Substitutions in a minibinder against aminoglycoside nucleotidyltransferase

Target, aminoglycoside nucleotidyltransferase: MVNITDVKQILQLAIDAEIKVFLDGGWGVDALLGHQSRVHNDIDIFVEKKDYQNFIEIMKANDFYEIKMEYTTLNHTVWKDAKNRIVDLHCFEYTGEGEILYEGDNFPVETFSGKGKIEEIEVSCIEPYSQVMFHLGYEFDENDVHDVKLLCETFHIEIPNEYR

Starting binder: QELTAEERETLAEAEELIAEARELLANPEASDAEIEEFFRRLRRFLKRSRHGKHWLRRIYRIIYRSPRLRAFVRAYFFR

Structure prediction before any mutation:
Amino acid sequence: MVNITDVKQILQLAIDAEIKVFLDGGWGVDALLGHQSRVHNDIDIFVEKKDYQNFIEIMKANDFYEIKMEYTTLNHTVWKDAKNRIVDLHCFEYTGEGEILYEGDNFPVETFSGKGKIEEIEVSCIEPYSQVMFHLGYEFDENDVHDVKLLCETFHIEIPNEYR
Amino acid sequence: QELTAEERETLAEAEELIAEARELLANPEASDAEIEEFFRRLRRFLKRSRHGKHWLRRIYRIIYRSPRLRAFVRAYFFR
């Protein structure tokens, strides 16, 4: 479980190291909302390539160790500690002219334009429209429904037909 | 970094499906039959994988800007 105190600690480590992070996933949604709306098991973080190895060293220095998943790549690693706090870490790079590259695919830089808060800490996020679109998947659960409905209500996005 | 033999096979199949998704996205002339065959293979793969939601979200992030491909996701996975 990754609670709000854990998120603040992780974000502060990044801030102290002058590493900009971008929240995705459930904590990214709550950051956009400005408050915790549900319980989260992990935190999803994007970091630019230039800071990725340094962020990994920070995780190791705080007793996180890598767990290998079948989907682990050079740019997508999963980190866990003795308290079962899970950090899902993603590496991206800017390709110039308004795009980013992640895992061999290009995204508009606007995808990373969300602004959120975890209590007093300001943090960058995947923006609300992209978060909603990224929930259009197979076998979504009650957490997906929860997040999509809150995003659509808060940011005045038309709820996708899949979530009605 | 020592994956089991089964995990390596799963990763190889996932990488193949990812490459096919990119090809479909890049080819507006792909037939409905070609797209349907891709989604049948994807569904079969997802049922085998212990991380099916992860792989589906990964594929979806590649194709989500294509309304045509999104329609097939809905037809094959939200029935």
């Amino acid at each position: 479980m990754v609670n709000i105190t854990d998120v603040k600690q992780i974000l502060q480590l990044a801030i102290d190291a002058e590493i900009k992070v971008f929240l995705d996933g459930g904590w990214g949604v709550d950051a956009l909302l400005g408050h915790q709306s549900r319980v989260h098991n992990d935190i999803d973080i994007f970091v630019e390539k230039k800071d990725y190895q340094n962020f990994i060293e920070i995780m190791k220095a705080n007793d996180f160790y890598e767990i290998k998943m079948e989907y682990t790549t050079l740019n997508h690693t999963v980190w866990k500690d003795a308290k079962n706090r899970i950090v899902d870490l993603h590496c991206f790079e800017y390709t110039g002219e308004g795009e980013i590259l992640y895992e061999g695919d290009n995204f508009p830089v606007e995808t990373f334009s969300g602004k959120g808060k975890i209590e007093e800490i300001e943090v960058s996020c995947i923006e609300p429209y992209s978060q909603v679109m990224f929930h259009l998947g197979y076998e979504f659960d009650e957490n997906d429904v929860h997040d999509v409905k809150l995003l659509c209500e808060t940011f005045h996005i038309e709820i996708p037909n899949e979530y009605r | 970094q020592e994956l089991t033999a089964e995990e390596r096979e799963t990763l190889a199949e996932a990488e193949e499906l990812i490459a096919e998704a990119r090809e479909l996205l890049a080819n507006p002339e792909a037939s409905d039959a070609e797209i349907e065959e891709f989604f049948r293979r994807l569904r079969r793969f997802l049922k085998r994988s212990r991380h099916g939601k992860h792989w589906l979200r990964r594929i979806y992030r590649i194709i989500y800007r294509s309304p045509r491909l999104r329609a097939f996701v809905r037809a094959y996975f939200f029935r």

All structures and changes in binding described here come from computation, not measurement.

1. Q: Binder Leu56, in helix 3, rests against target Gly137 and Tyr138. After L56W, how well is the binder predicted to bind? A: Far better, and this candidate becomes the incumbent. Trp56 meets target Phe134 and Leu136 and hydrogen-bonds to the Met133 backbone, and the binder shifts position. The indole probably helps by combining a broad nonpolar face with a hydrogen-bond donor.

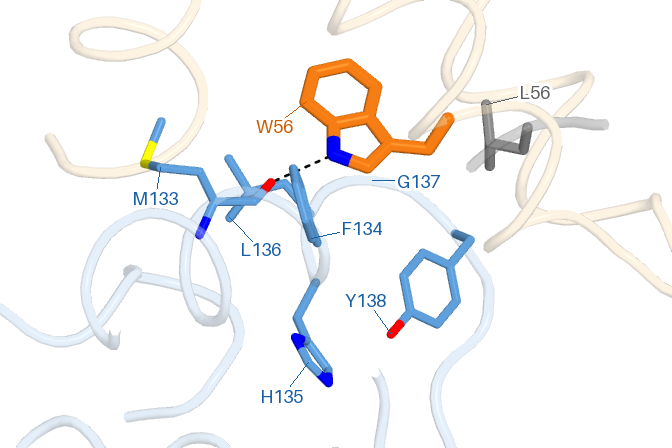
L56W near target Met133 to Tyr138, with the old side chain gray, the new one orange and target residues blue. Dashes in these pictures mark polar contacts in a single prediction; the discussion ignores those that don't recur across predictions.

2. Q: Binder Lys53 hydrogen-bonds to target His135, touches Tyr138 and pairs with Asp144, while binder Phe77 contacts target Leu136, Gly137 and Asn161. Is K53R/F77Y likely to gain or lose affinity? A: Likely neither. Arg53 keeps only target Tyr138, while Tyr77 adds target Glu162, so a loss and a gain may cancel.

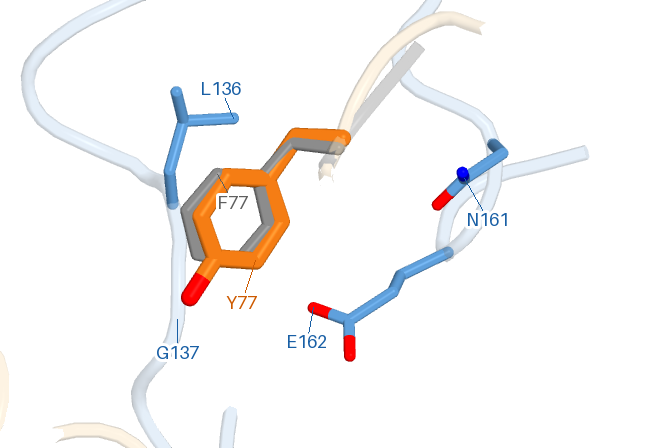
F77Y with target Leu136, Gly137, Asn161 and Glu162.

3. Q: Binder Arg65, in helix 3, forms a salt bridge with target Glu99. Is R65K expected to enhance or reduce affinity? A: It is expected to do neither. Lys65 pairs with target Asp105 instead, apparently an even trade.

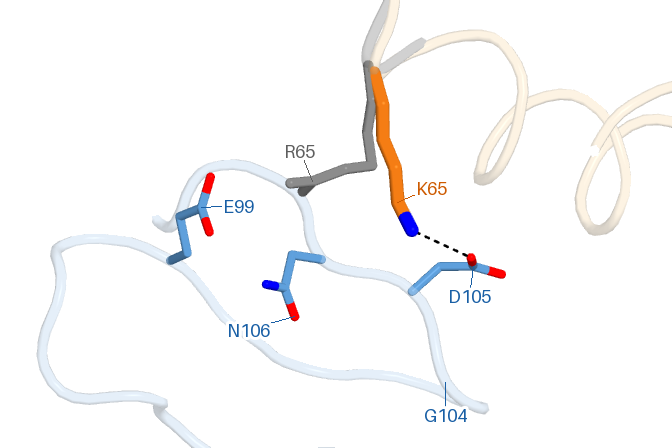
R65K with target Glu99 and Asp105.

4. Q: Binder Lys47, in helix 2, hydrogen-bonds to the target's Tyr138 backbone and pairs with Glu162, while binder Arg65 pairs with target Glu99. Does K47L/R65K improve predicted binding? A: No, it makes it far worse. The binder shifts, Leu47 only grazes target Tyr138 and Glu139, and Lys65 bonds to the target's Asn106 backbone. Since R65K alone is neutral, losing Lys47's charged tip is the likelier cause.

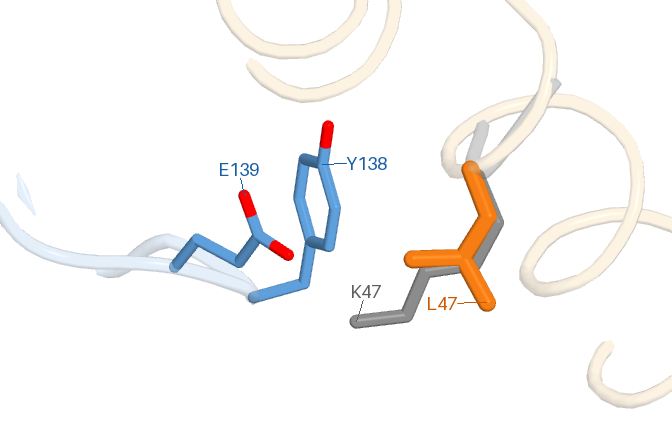
K47L with target Tyr138 and Glu139, the old binder overlaid on the new pose.

5. Q: Binder Phe78, in helix 4, nestles among target Met133, Leu136 and Glu158 to Pro160, its backbone bonding to target Arg164. Would swapping the incumbent for F78W improve our hit? A: No, a large setback is predicted. Trp78 gains a backbone bond to target Asn161 but loses Glu158, Ile159 and Arg164, and binder Lys47 and Arg74 lose their salt bridges. The larger ring may fit this site poorly.

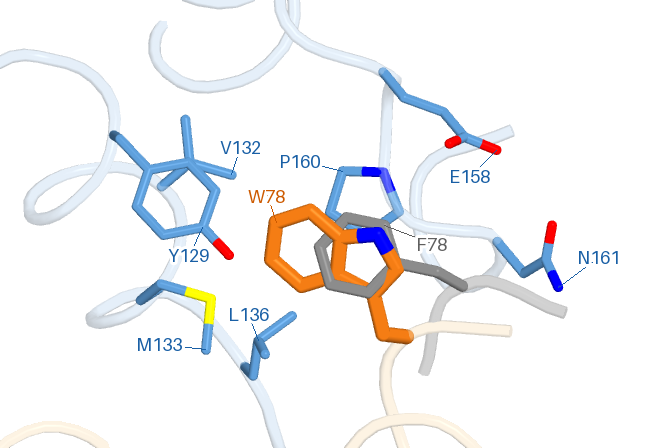
F78W with target Met133, Leu136, Glu158 and Pro160.

6. Q: In helix 3, binder His54 hydrogen-bonds to target Tyr71, and binder Trp55 lies against target Glu70 and Tyr71. Does H54N/W55N improve binding, or is it a liability? A: It is a severe predicted liability. The binder cannot be placed reliably, so its new contacts are unknown. Asparagines probably lack the surface the rings supply, though neither substitution is isolated.

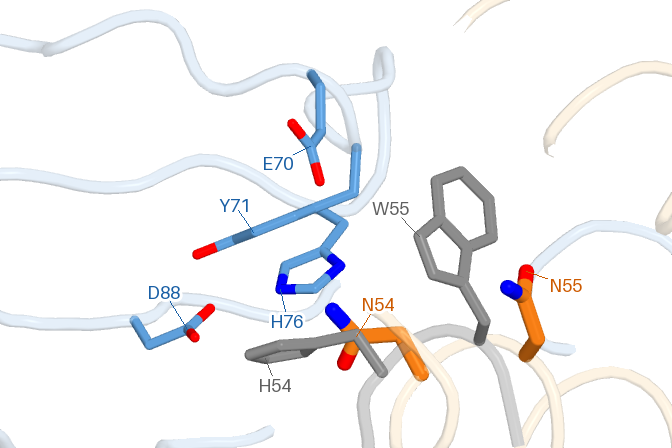
H54N/W55N with target Glu70 and Tyr71.

7. Q: Binder Arg57 pairs with target Asp24 and touches Phe134, while binder Arg58 just brushes target Asp105. After R57V/R58F, how well is the binder expected to bind? A: Far less well. No dependable model of the complex emerges. Losing the salt bridge is a plausible cause, but either substitution could contribute.

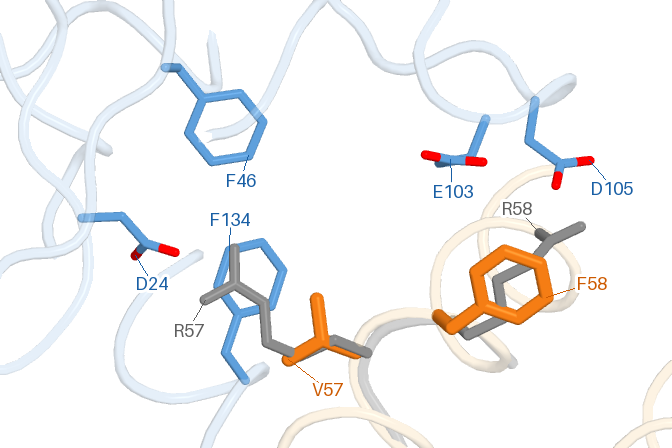
R57V/R58F with target Asp24, Asp105 and Phe134.

8. Q: Binder Leu3, in the opening loop, touches target Glu70, and binder Phe77 meets target Leu136, Gly137 and Asn161. Is L3K/F77Y likely to gain or lose affinity? A: Predicted affinity holds. Lys3 finds no lasting partner, and Tyr77 again adds target Glu162. Either Leu3 matters little or the tyrosine compensates.

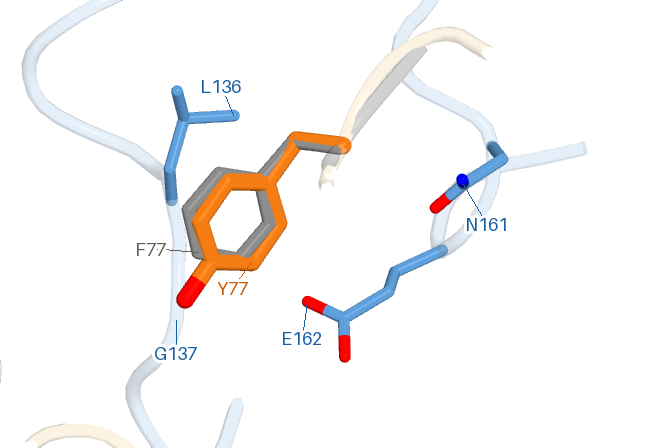
F77Y beside target Leu136, Gly137, Asn161 and Glu162.

9. Q: Binder Arg43, in helix 2, pairs with target Glu162, and binder Arg57 with target Asp24. Is R43Q/R57Y expected to enhance or reduce affinity? A: A sharp reduction is expected. Gln43 hardly reaches target Gly137, while Tyr57 settles against target Phe46 and Phe134. Aromatic contact seems not to repay the lost salt bridges, whose separate importance is unresolved.

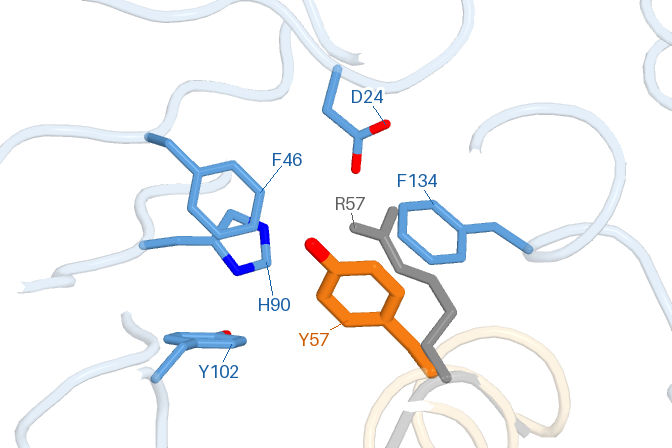
R57Y with target Asp24, Phe46 and Phe134.

10. Q: Binder Leu46 sits against target Gly137 and Tyr138, and binder Lys47 engages target Tyr138 and Glu162. Does L46Y/K47Q improve binding? A: No, modelled binding is far worse. Tyr46 only skims target Tyr138, and Gln47 makes no consistent contact. As in candidate 4, removing Lys47's charge may be costly, though the bulkier Tyr46 could share the blame.

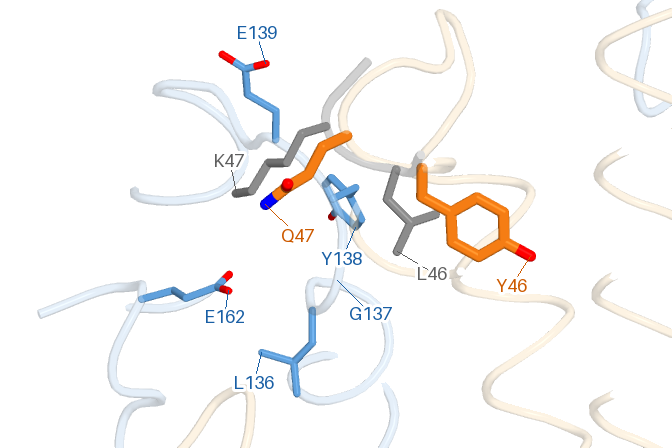
L46Y/K47Q with target Gly137, Tyr138 and Glu162.

11. Q: Binder Lys53, in helix 3, engages target His135, Tyr138 and Asp144. Would K53R alone improve on the incumbent? A: No, it is a predicted setback. Arg53 loses target His135 and Asp144 despite keeping its charge, suggesting that lysine's compact tip fits better. F77Y may mask this cost in candidate 2.

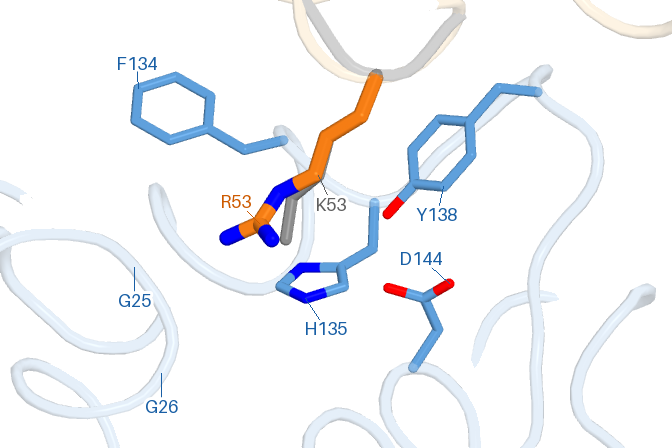
K53R with target His135, Tyr138 and Asp144.

12. Q: Binder Gly52, in helix 3, makes only glancing contact with target Tyr138. Does G52Y improve binding, or is it a liability? A: It is a computed liability. Tyr52 adds no real contact, and binder Arg61 loses target Tyr102 and Glu103. The local contacts do not explain the decline.

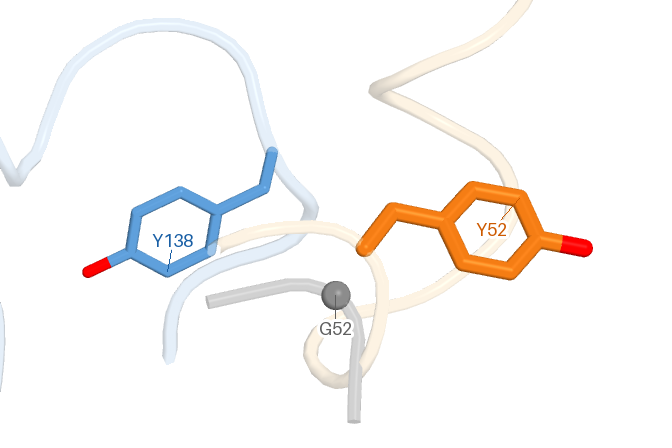
G52Y with target Tyr138.

13. Q: Binder Tyr60, in helix 3, leans on target Met133 and Phe134. After Y60K, how well is the binder predicted to bind? A: Far less well. Its placement becomes uncertain, probably because a flexible, charged side chain replaces a ring against a nonpolar patch.

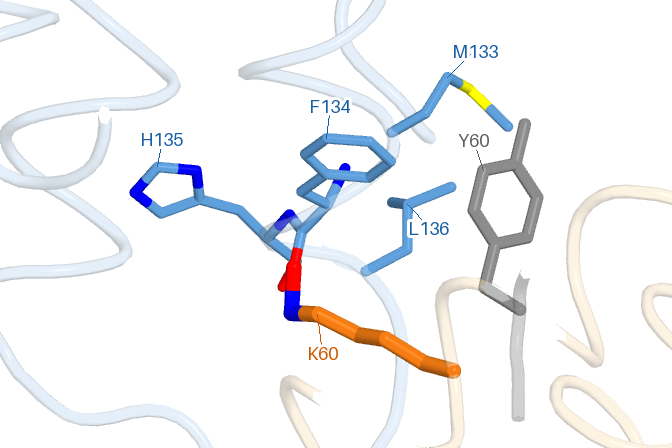
Y60K with target Met133 and Phe134.

14. Q: Binder Tyr64, in helix 3, covers target Phe107 and Pro108. Is Y64F likely to gain or lose affinity? A: It is predicted to lose affinity. Phe64 retains only target Pro108. The hydroxyl has no evident hydrogen-bond partner on the target, but may extend or position the ring's contact.

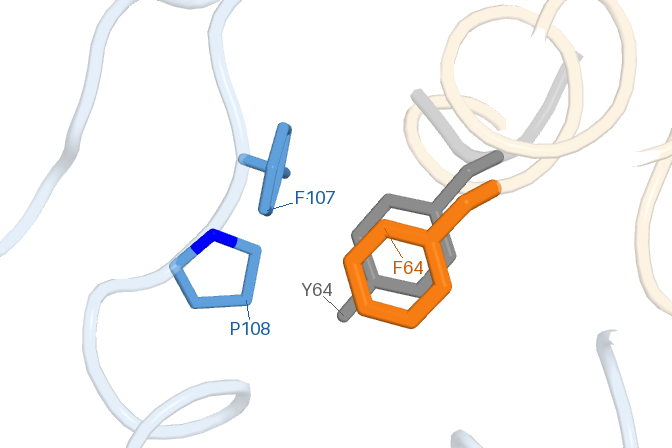
Y64F with target Phe107 and Pro108.

15. Q: In helix 4, binder Arg74 pairs with target Glu158, and binder Phe77 meets target Leu136, Gly137 and Asn161. Is R74Y/F77Y expected to enhance or reduce affinity? A: It is expected to enhance it, and both substitutions join L56W in the incumbent. Tyr74 lies against target Glu158 and hydrogen-bonds to it. Tyr77 adds target Glu162 and further backbone bonding to Asn161. The rings may seat this helix more snugly, but neither substitution is tried alone.

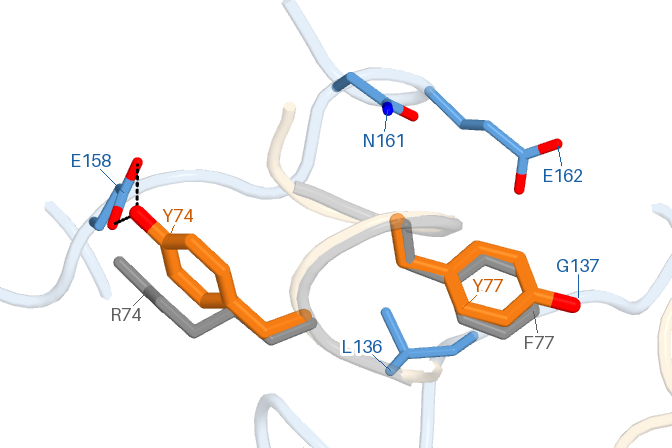
R74Y/F77Y with target Leu136, Glu158, Asn161 and Glu162.

16. Q: Binder Tyr77 now touches target Leu136, Gly137 and Glu162, its backbone bonding to target Asn161. Does Y77T improve binding? A: No, predicted binding is far worse. Thr77 has no stable contact, and binder Lys47 and Lys53 lose polar links to the target. The small, branched side chain probably cannot span a gap that phenylalanine or tyrosine fills.

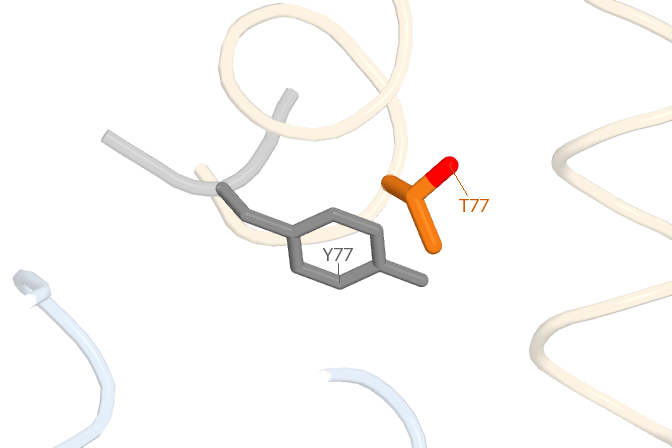
Y77T, with the old binder overlaid on the new pose.

17. Q: Binder Arg61, in helix 3, touches target Tyr102 and Phe107 and pairs with Glu103 and Asp105, while binder Tyr76's backbone bonds to target Asn161. Would swapping the incumbent for R61I/Y76I improve our hit? A: Yes, an improvement is predicted, and both substitutions are kept. Ile61 retains the aromatic contacts without the salt bridges, and Ile76 keeps the backbone bond. Binder Arg58 and Ile62 gain contact with target Glu103 and Asp105, respectively. A nonpolar residue may suit the target's rings, although the credit cannot be divided between the substitutions.

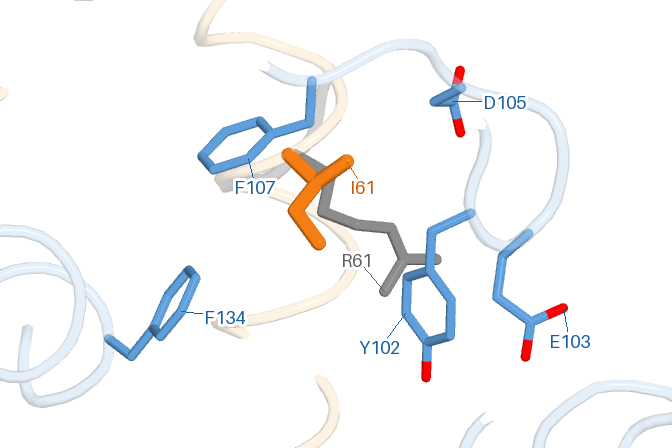
R61I with target Tyr102, Glu103, Asp105 and Phe107.

The best design, predicted to bind far better than the start, carries L56W/R61I/R74Y/Y76I/F77Y: QELTAEERETLAEAEELIAEARELLANPEASDAEIEEFFRRLRRFLKRSRHGKHWWRRIYIIIYRSPRLRAFVYAIYFR

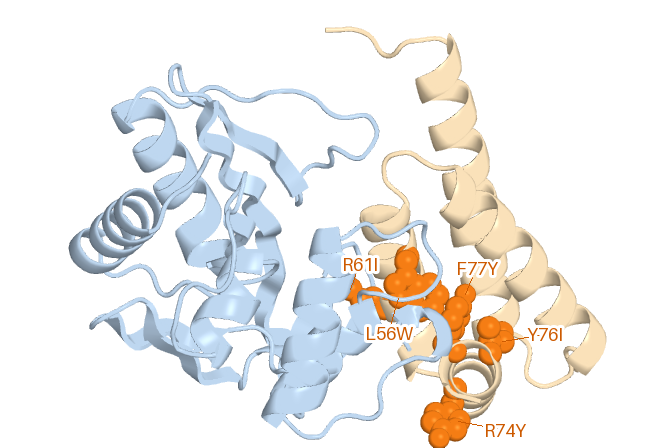
The whole final complex, with the target pale blue, the binder pale orange and side chains that differ from the start as orange spheres.

The predictions favor a binder that lays aromatic side chains over the target's nonpolar surface. In helix 3, binder Trp56 and Tyr60 meet the patch formed by target Met133, Phe134 and Leu136, while binder Tyr64 covers target Phe107 and Pro108. In helix 4, an aromatic ring at binder position 77 and phenylalanine at 78 reach from that patch to target Glu158 through Glu162. Tyrosines at binder positions 74 and 77 are favored as a pair, as are isoleucines at 61 and 76.

Around this core, the predictions favor precisely placed positive charges: binder Lys47, Lys53 and Arg57 facing target Glu162, Asp144 and Asp24, respectively. They also favor keeping binder Leu46 by target Tyr138, and binder His54 and Trp55 by target Tyr71. Of these six, only Lys53 is varied alone. Other salt bridges look less important, since binder position 65 can switch partners and 61 can go without.

The predictions disfavor lysine at binder position 60, threonine at 77, and the added bulk of tyrosine at 52 or tryptophan at 78. Even the conservative K53R and Y64F each lower predicted affinity, so shape appears to matter along with chemical class.